Antibody variants against a PD1-like protein from the TACK group

How can an antibody grip a surface of strands and loops where aromatic rings lie among charged side chains? It must cover the rings while finding partners for the polar groups it takes out of water. The target that poses this problem is a predicted DNA-binding protein with a PD1-like DNA-binding motif, from the TACK group.

Target sequence: MRSFDLKRVHLLRVDQGKEVLSEILRVCDENNIKAAIIIGLGLLSRSKIAFFDIETQSYRYMNVEEPMELASLVGNVSLKEGKPFAHVHVVLGDGRRALAGHLVEGYVGGTVEITIFELEGELVRDIVSGGLVLLNV

Starting antibody Fv: VH: QVQLVQSGAEVKKPGASVKVSCKASGYTLTGFRINWMRQAPGQGLEWMGWINTNDGKITYADKFQGRVTFTLDTSISTAYMELSRLRSDDTAVYYCARLFTDPLPDRDYWGQGTLVTVSS VL: DVVMTQSPLSLPVTLGQPASISCRSSQSLLKDEDESYLHWYLQKPGQSPQLLIYLVSIRASGVPDRFSGSGSGTDFTLKISRVEAEDVGVYYCMQDSYYPITFGQGTKLEIK

The two are predicted to dock like this:
Amino acid sequence: MRSFDLKRVHLLRVDQGKEVLSEILRVCDENNIKAAIIIGLGLLSRSKIAFFDIETQSYRYMNVEEPMELASLVGNVSLKEGKPFAHVHVVLGDGRRALAGHLVEGYVGGTVEITIFELEGELVRDIVSGGLVLLNV
Amino acid sequence: QVQLVQSGAEVKKPGASVKVSCKASGYTLTGFRINWMRQAPGQGLEWMGWINTNDGKITYADKFQGRVTFTLDTSISTAYMELSRLRSDDTAVYYCARLFTDPLPDRDYWGQGTLVTVSS
Amino acid sequence: DVVMTQSPLSLPVTLGQPASISCRSSQSLLKDEDESYLHWYLQKPGQSPQLLIYLVSIRASGVPDRFSGSGSGTDFTLKISRVEAEDVGVYYCMQDSYYPITFGQGTKLEIK
């Protein structure tokens, strides 16, 4: 376990046509953000999510070609191999069903609003266990 | 860093068996399946099958069914591939690999390869 | 088995010029959930294969943006917008939508 002080809260609007993860990483890189918690909401016009299939020990993927509410975006920004890396899970909804998983990509269909809680210092992803690269906390 | 380290090159006669080891860097092999591929000299890659590192379940490619055996020794973070009744056309570089092992976006981890030469 | 057919098998390219490699599968790679498990690898001389592109179009970690993938169903393409000397090697497409996992024959990229 490691503790961090909060440095600054940033509000980011991601406009239609942009890809959410790329924009989060661009903003973090441009502002020298090396540790953050992120939350968000909005609308995606299309997206791709992943989930781990324990039985096959591999990731499976789902293309979501239809507009979906981004009901929840939760994640963190860390340094992986010296570069900003976003680990993000989402819940997508259309009023009747929900789809959830790791966000691989998400294109904004109207707007997406991201809150970035920048932490003091660096959050590094470099602990190797079971073939995964984990947070160093 | 994550690495898969394979045993050294081997020379075998037709009809013999070979056992190639694949040791994970670090001490835990579990979590992701291990694939085995081979590549004959000057040829492309051929998938031989995979083993689930949690429960030991195996999928063999039909071509190798009955001649290949995959095993694990999780206590030393090592996977093994044994190929029996060797023929000259089994001469190849044999690879172990862990495919898609980080959440997103990912890379693979391949062993350095083990040359097995079958000659009379 | 799903046969993966690459073309060309040999690809000499002038430094700084684009390159394109085709991969065709003998059957559609679309699986449940509308995803094609089609991947591209580079094997540099004397090295193990390394992942370039997965799921048709997603670049693996650390892969430069001059590499891009596209395609659907049975026809897939890898493009390099500007070839660099470090791009020399053999390129393979691979599918894991169906067992057995199968690779293309390889495309050898060389600088001419």
């Amino acid at each position: 376990m490691r503790s961090f002080d909060l440095k600054r809260v940033h509000l980011l609007r991601v406009d239609q046509g942009k890809e959410v993860l790329s924009e989060i990483l661009r903003v973090c890189d441009e502002n020298n953000i090396k540790a953050a918690i992120i939350i968000g909401l909005g609308l995606l016009s299309r997206s791709k999510i992943a989930f781990f299939d324990i039985e096959t020990q591999s990731y499976r993927y789902m293309n979501v070609e239809e507009p979906m509410e981004l009901a929840s975006l939760v994640g963190n920004v860390s340094l992986k191999e010296g570069k900003p890396f976003a680990h993000v899970h989402v819940v997508l909804g259309d009023g009747r069903r929900a789809l959830a998983g790791h966000l691989v990509e998400g294109y904004v269909g109207g707007t997406v609003e991201i809150t970035i809680f920048e932490l003091e210092g660096e959050l590094v992803r470099d602990i190797v266990s079971g073939g995964l690269v984990l947070l160093n906390v | 860093q994550v690495q898969l380290v394979q045993s050294g090159a081997e020379v075998k006669k037709p009809g013999a068996s070979v056992k190639v080891s694949c040791k994970a860097s670090g001490y835990t092999l579990t979590g992701f399946r291990i694939n085995w591929m081979r590549q004959a000299p000057g040829q492309g890659l051929e998938w031989m099958g995979w083993i689930n590192t949690n429960d030991g379940k195996i999928t063999y490619a039909d071509k190798f069914q009955g001649r290949v055996t995959f095993t694990l020794d999780t206590s030393i973070s090592t996977a093994y591939m044994e190929l029996s009744r060797l023929r000259s056309d089994d001469t190849a570089v044999y690879y172990c690999a862990r495919l898609f092992t980080d959440p997103l976006p990912d890379r693979d981890y391949w062993g350095q390869g083990t040359l097995v030469t079958v000659s009379s | 088995d799903v046969v993966m057919t690459q073309s060309p098998l040999s690809l000499p390219v002038t430094l700084g010029q684009p390159a394109s490699i085709s991969c065709r599968s003998s059957q559609s790679l679309l699986k449940d959930e509308d995803e094609s498990y089609l991947h591209w690898y580079l094997q540099k001389p004397g090295q193990s294969p390394q992942l370039l592109i997965y799921l048709v179009s997603i670049r693996a970690s650390g892969v430069p943006d001059r590499f891009s993938g596209s395609g659907s169903g049975t026809d897939f393409t890898l493009k390099i917008s500007r070839v660099e000397a470090e791009d020399v090697g053999v390129y393979y497409c691979m599918q894991d939508s169906y067992y057995p996992i199968t690779f293309g024959q390889g495309t050898k990229l060389e600088i001419k």

All structures and binding outcomes here are computed, and none is measured at the bench. Numbering is sequential along each chain, without an antibody numbering scheme, and binder residues are marked heavy or light. Each design is built on and compared with the reference, the best design so far.

1. In predicted binding, is the design with heavy N52R, P103V and L104E and light E33D an improvement or a regression over the reference? Result: A regression. In the reference, heavy Asn52 hydrogen-bonds to the backbone of target Glu55, heavy Pro103 and Leu104 in CDR-H3 lie against target His102, and light Glu33 meets target Met62. The variant cannot be placed reliably on the target, and no single mutation can be blamed.

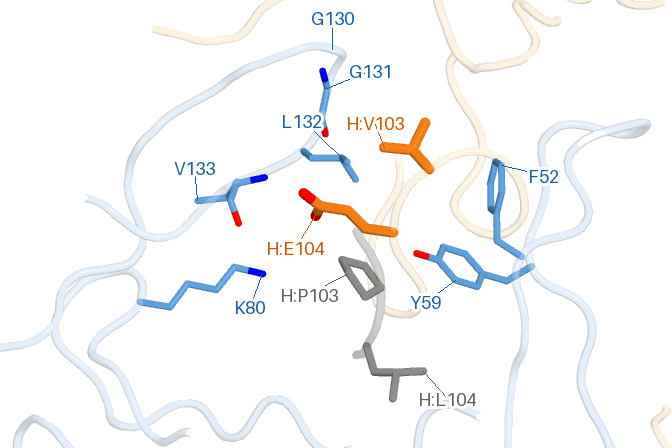
Heavy L104E and P103V laid onto the reference pose near target Tyr59, Lys80 and Leu132, with old side chains gray, new ones orange and target residues blue. In every panel, a dashed line is a polar contact in that particular model; the discussion ignores those that don't recur across predictions.

2. True or false: with heavy I51H and Y109Q and light E33V and Y37G, the antibody is no longer predicted to bind as well as the reference. Result: True, it is expected to bind less well. Light Tyr37 in CDR-L1 rests on target Tyr61 and hydrogen-bonds to its backbone, whereas both heavy positions only graze the target. Losing that ring is a plausible cause, but the mutations come together and the new pose is uncertain.

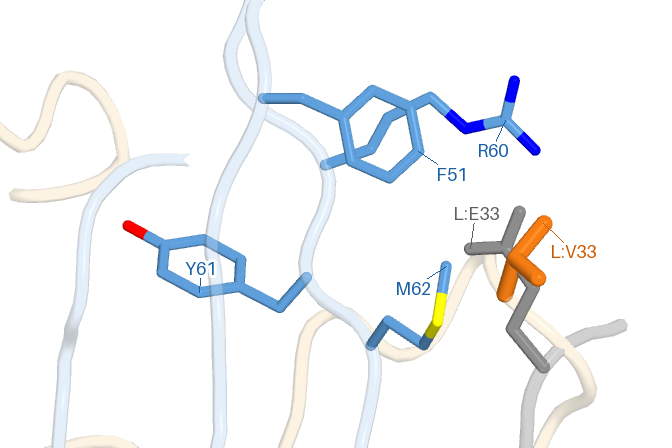
Light E33V beside target Arg60, Tyr61 and Met62.

3. True or false: relative to the reference, heavy G31L, N54E and Y109V with light E33D would favor predicted binding. Result: False; they would disfavor it. Heavy Asn54 in CDR-H2 originally hydrogen-bonds to target Gln57, light Glu33 touches target Met62, and heavy Gly31 and Tyr109 sit at the fringe. With no dependable pose for the variant, the contacts leave the cause open.

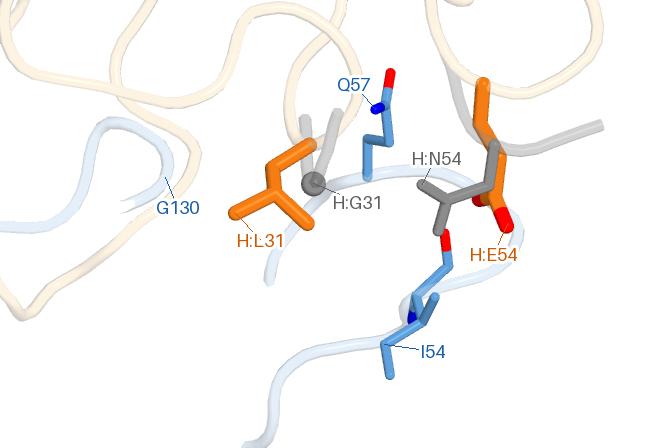
Heavy G31L and N54E near target Ile54, Gln57 and Gly130.

4. Judge the light E35Y design: does predicted binding drop? Result: Yes, it drops. Light Glu35 in CDR-L1 forms a salt bridge with target Lys48, hydrogen-bonds to target Asn63 and leans on target Tyr61. The variant's placement is unresolved, but a bulky, neutral tyrosine cannot preserve the charge pair, which probably contributes to the loss.

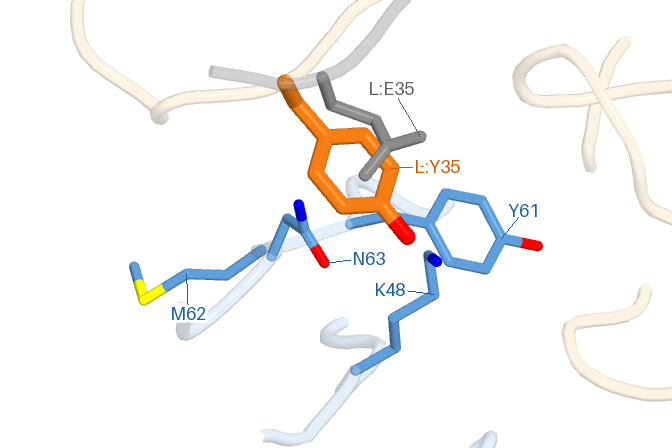
Light E35Y among target Lys48, Tyr61 and Asn63.

5. After the heavy P105D mutation, does predicted binding go down? Result: No, it goes up instead. This CDR-H3 proline only brushes target Lys80 and Phe85, while the aspartate settles against target Val133. Heavy Thr101 gains contact with target Ser58 and a hydrogen bond from its own backbone to target Tyr61, and heavy Trp50 reaches target Thr56. Removing proline's constraint may let the loop seat better. This design becomes the reference.

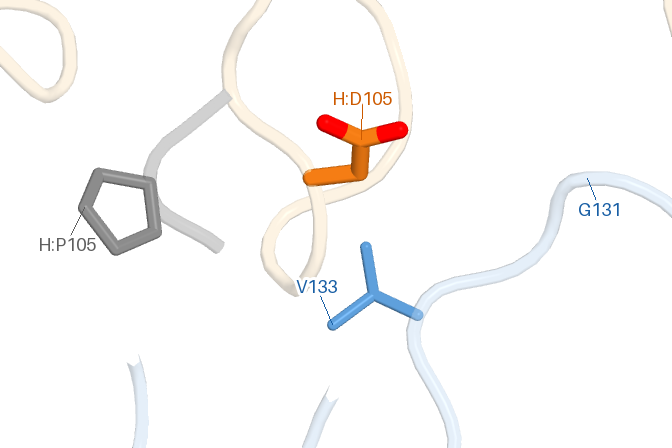
Heavy P105D near target Gly131 and Val133, with the old binder laid onto the new pose.

6. Does heavy N52R make the antibody bind better in the model? Result: Yes, predicted binding goes up. The CDR-H2 side chain stays against target Gln57, but its hydrogen bond moves from the backbone of target Glu55 to that of Thr56. Heavy Asn54 gains a bond to target Gln57 and light Asp34 engages target Met62 and Asn63, while heavy Phe32, Arg33 and Trp50 lose contacts. Arginine's longer reach may permit a better overall seating. The mutation is carried forward, although it also appears in the weaker design 1.

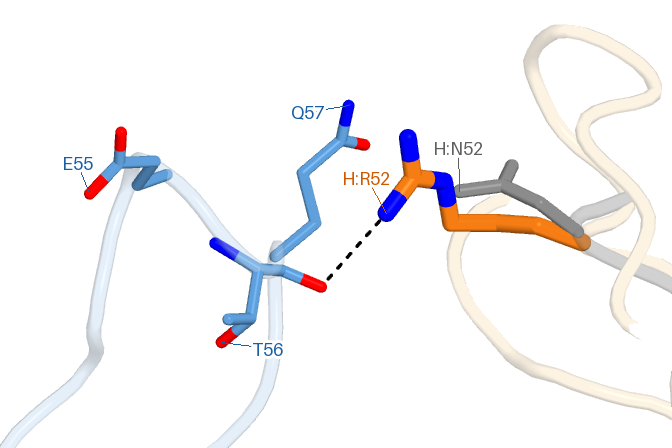
Heavy N52R beside target Glu55, Thr56 and Gln57, with the old binder laid onto the new pose.

7. Is the design with heavy Y27S, P103V and Y109M and light D34A a predicted improvement or regression in binding? Result: A regression. Heavy Ser27 gives up the tyrosine's contact with target Gly130 and Gly131, and heavy Val103 misses target Ala50, which proline now reaches. Light Ala34 keeps the backbone bond to target Asn63 but loses the salt bridge to target Arg60. Heavy Thr101 also loses its bond to target Tyr61. Any of these could contribute.

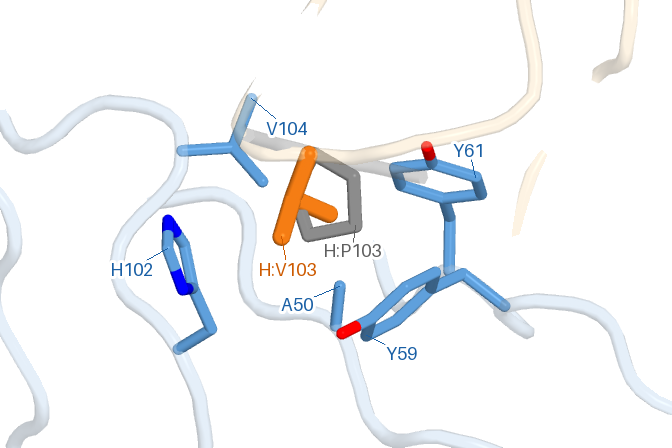
Heavy P103V among target Ala50, Tyr59, Tyr61 and His102.

8. True or false: with heavy P103T, predicted binding no longer matches that of the reference. Result: True, it is predicted to be far weaker. Heavy Pro103 nestles among target Ala50, Tyr59, Tyr61 and His102. Threonine would bring a hydroxyl into this largely aromatic patch and loosen the backbone. Either could matter, though the variant yields no trustworthy pose to inspect.

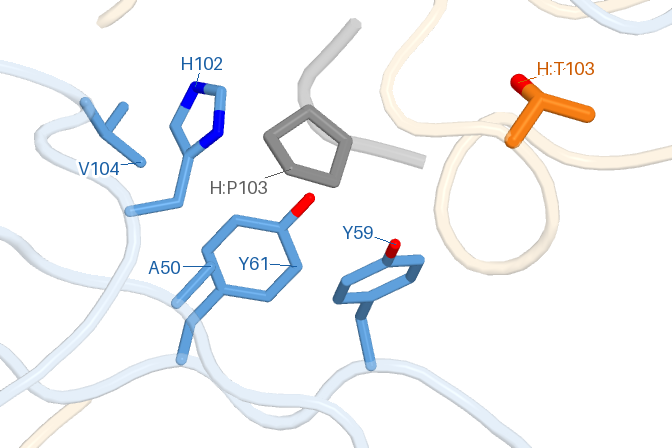
Heavy P103T laid onto the reference pose, with target Ala50, Tyr59, Tyr61 and His102.

9. True or false: relative to the reference, heavy P103Y would favor modelled binding. Result: False; it would strongly disfavor it. Tyrosine offers a ring to the same aromatic neighbors, yet the model finds no convincing placement. Since both a small polar residue and a large aromatic one fare badly, proline's compact, rigid shape is probably what suits this spot.

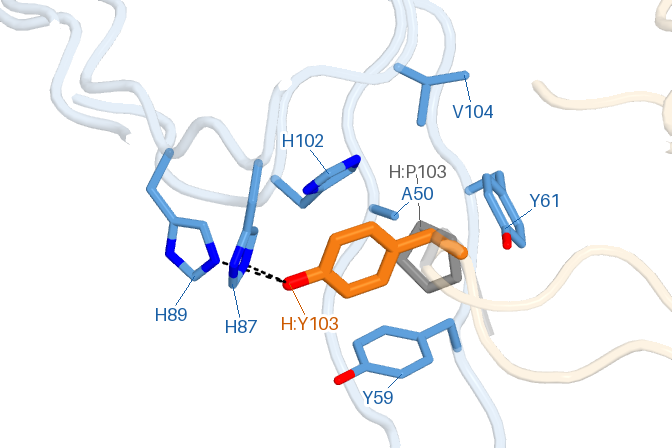
Heavy P103Y with target Tyr59, Tyr61, His87, His89 and His102.

10. Judge the heavy F100Y design: does computed binding drop? Result: Yes, it drops sharply. Heavy Phe100 in CDR-H3 lies against target Tyr61, whereas the tyrosine makes no lasting contact. Heavy Thr101 loses its bond to target Tyr61 and light Asp34 leaves target Met62 and Asn63, although heavy Arg98 and light Glu35 gain hydrogen bonds. The added hydroxyl may be hard to accommodate without shifting nearby loops.

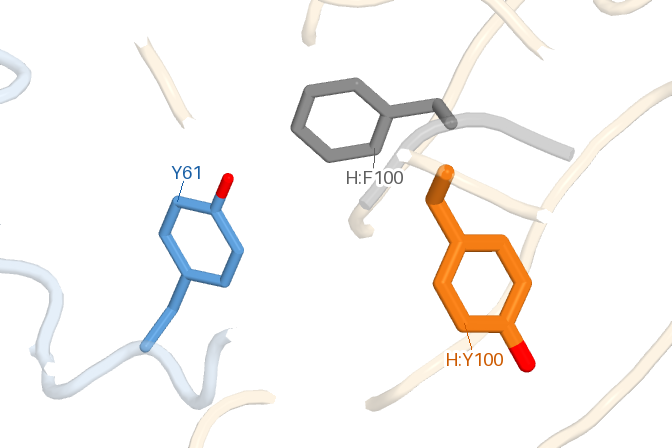
Heavy F100Y beside target Tyr61.

11. After heavy N54S, T101D and L104D and light S57Y, does predicted binding go down? Result: No, it rises. Heavy Ser54 preserves the hydrogen bond to target Gln57. Heavy Asp101 keeps its backbone bond to target Tyr61, adds contact with target Ser58 and Tyr59, and bonds to the latter's backbone. Heavy Asp104 hydrogen-bonds to target His102, which leucine merely rests against. In CDR-L2, light Tyr57 lies along and hydrogen-bonds to target Lys48 and Glu105, which serine hardly reaches. Better polar pairing probably helps, but no mutation can take sole credit. All four enter the reference.

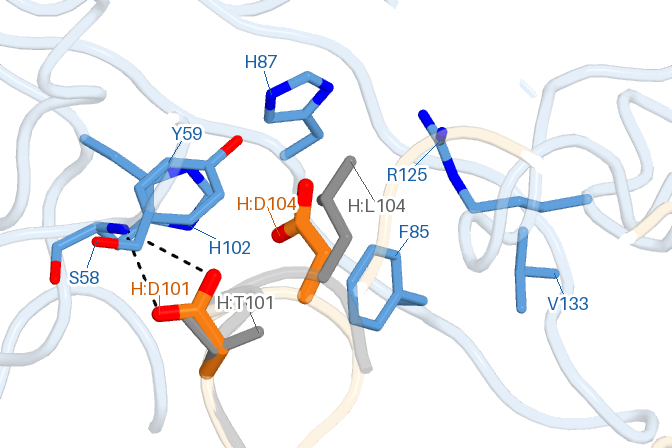
Heavy L104D and T101D with target Ser58, Tyr59, Phe85, His87 and His102.

12. Do heavy T30S, G31Y, F100Y and P103I improve predicted binding? Result: No, it is far worse. CDR-H1 gains contacts with target Gln57, Gly130 and Leu132, but heavy Arg52, Ser54 and Arg98 lose their hydrogen bonds, and heavy Ile103 misses target Ala50. Heavy Tyr100 does keep contact with target Tyr61 here. The earlier single mutations make heavy positions 100 and 103 likely contributors, without settling the cause.

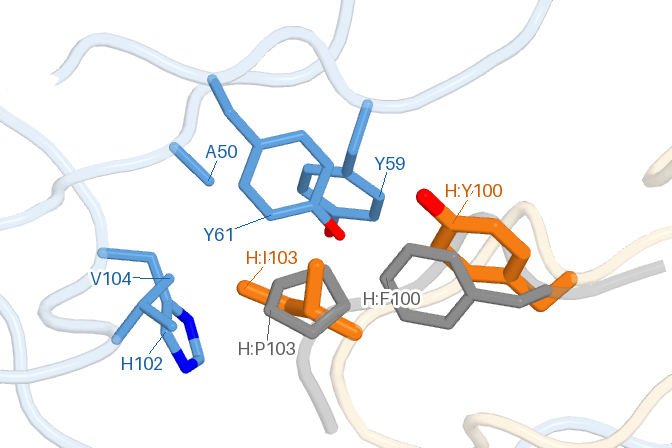
Heavy P103I and F100Y among target Ala50, Tyr59, Tyr61 and His102.

13. In predicted binding, is the design with heavy T28Q, T30Y, D101M and D102V an improvement or a regression? Result: A large regression. The two CDR-H1 positions remain peripheral. Heavy Val102 stays on target Tyr59 and adds target Leu132, but heavy Met101 only skims target Tyr59 and Tyr61, losing the aspartate's hydrogen bonds to both. This strand seems to prefer a short polar partner, though that change is not tested alone.

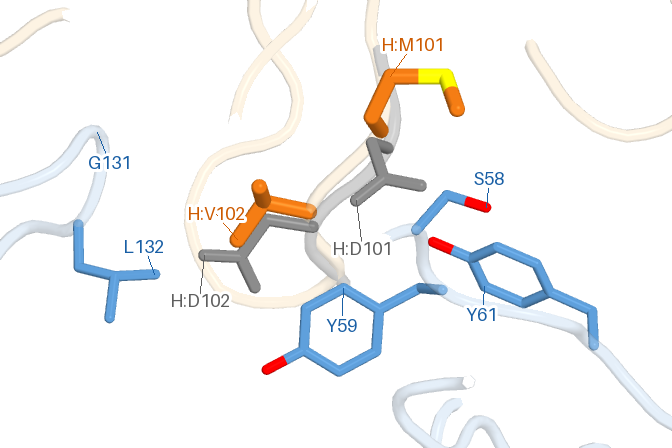
Heavy D102V and D101M near target Ser58, Tyr59, Tyr61 and Leu132.

14. True or false: with heavy T30V, F32S and D105Y and light D34F, the antibody is no longer expected to bind as well as the reference. Result: True, it is expected to bind far less well. The CDR-H1 positions have little contact to lose, and heavy Tyr105 gains packing against target Ile127 and Val133. Light Phe34 covers target Phe51, Arg60 and Met62, but the salt bridges from light Asp32 and Asp34 to target Arg60 both disappear. The new nonpolar contact may be a poor exchange for the lost charges.

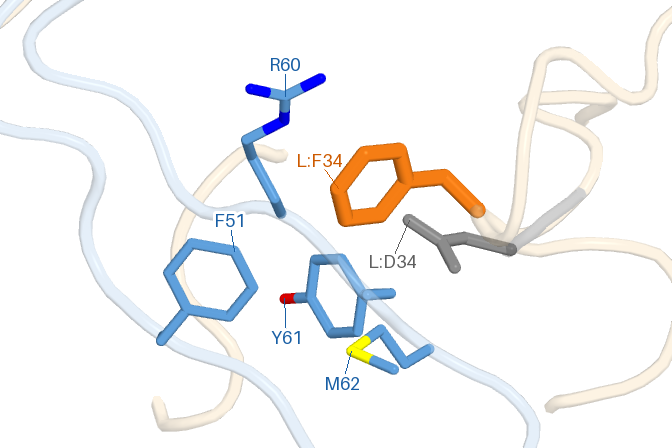
Light D34F beside target Phe51, Arg60 and Met62.

15. True or false: relative to the reference, heavy D105S would favor predicted binding. Result: False; it would greatly disfavor it. In this reference, heavy Asp105 only grazes target Lys80, Gly131 and Val133, and serine grazes just the lysine. Heavy Asp101 loses its packing against target Tyr59, while heavy Arg98 gains some against target Gly131. These small shifts do not explain so large a fall. Serine also lacks proline's constraint, so aspartate probably offers more than flexibility, perhaps through its charge.

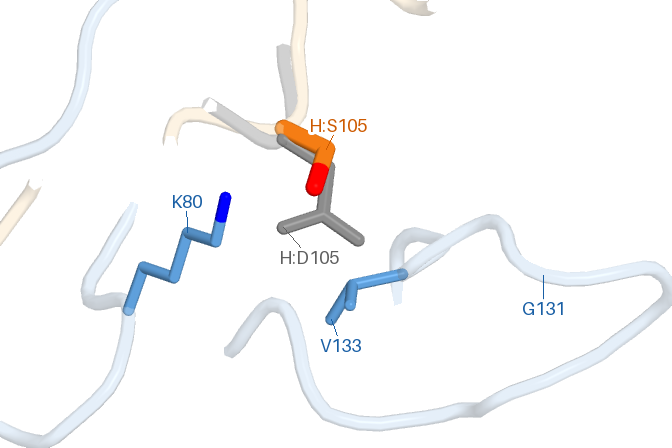
Heavy D105S near target Lys80, Gly131 and Val133.

The best of the series is design 11, predicted to bind far better than the start and modelled with a confident interface. It carries heavy N52R, N54S, T101D, L104D and P105D and light S57Y.

Final sequence: VH: QVQLVQSGAEVKKPGASVKVSCKASGYTLTGFRINWMRQAPGQGLEWMGWIRTSDGKITYADKFQGRVTFTLDTSISTAYMELSRLRSDDTAVYYCARLFDDPDDDRDYWGQGTLVTVSS VL: DVVMTQSPLSLPVTLGQPASISCRSSQSLLKDEDESYLHWYLQKPGQSPQLLIYLVYIRASGVPDRFSGSGSGTDFTLKISRVEAEDVGVYYCMQDSYYPITFGQGTKLEIK

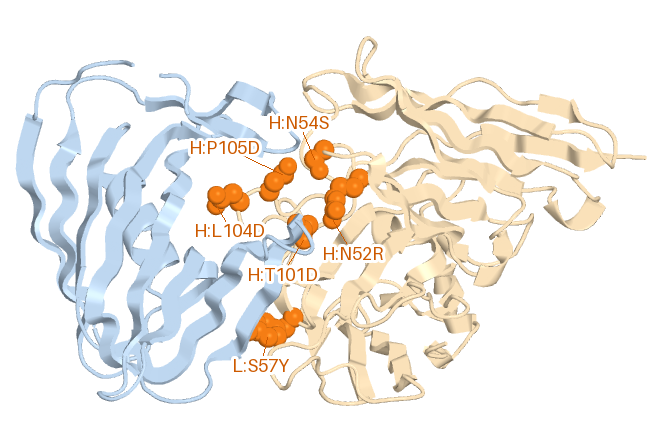
The whole final complex, with the target pale blue, the binder pale orange and side chains that differ from the start as orange spheres.

The predictions favor a closely fitted nonpolar center surrounded by polar partners. At the center, heavy Pro103 sits among target Ala50, Tyr59, Tyr61 and His102, while heavy Phe100 and light Tyr37 cover target Tyr61. Around it, acidic CDR-L1 side chains meet the target's basic ones: light Glu35 pairs with target Lys48, and light Asp32 and Asp34 with target Arg60. Single mutations also support arginine at heavy 52, reaching the backbone of target Thr56, and aspartate at heavy 105, despite its sparse contacts. Short hydrogen-bonding side chains at heavy 54, 101 and 104 and tyrosine at light 57 are favored as a group.

The predictions disfavor replacing heavy Pro103, adding a hydroxyl to heavy Phe100, and trading light Glu35 or heavy Asp105 for the neutral residues tried. Less directly, they also argue against hydrophobic replacements for heavy Asp101 and light Asp34, even in designs that gain new packing.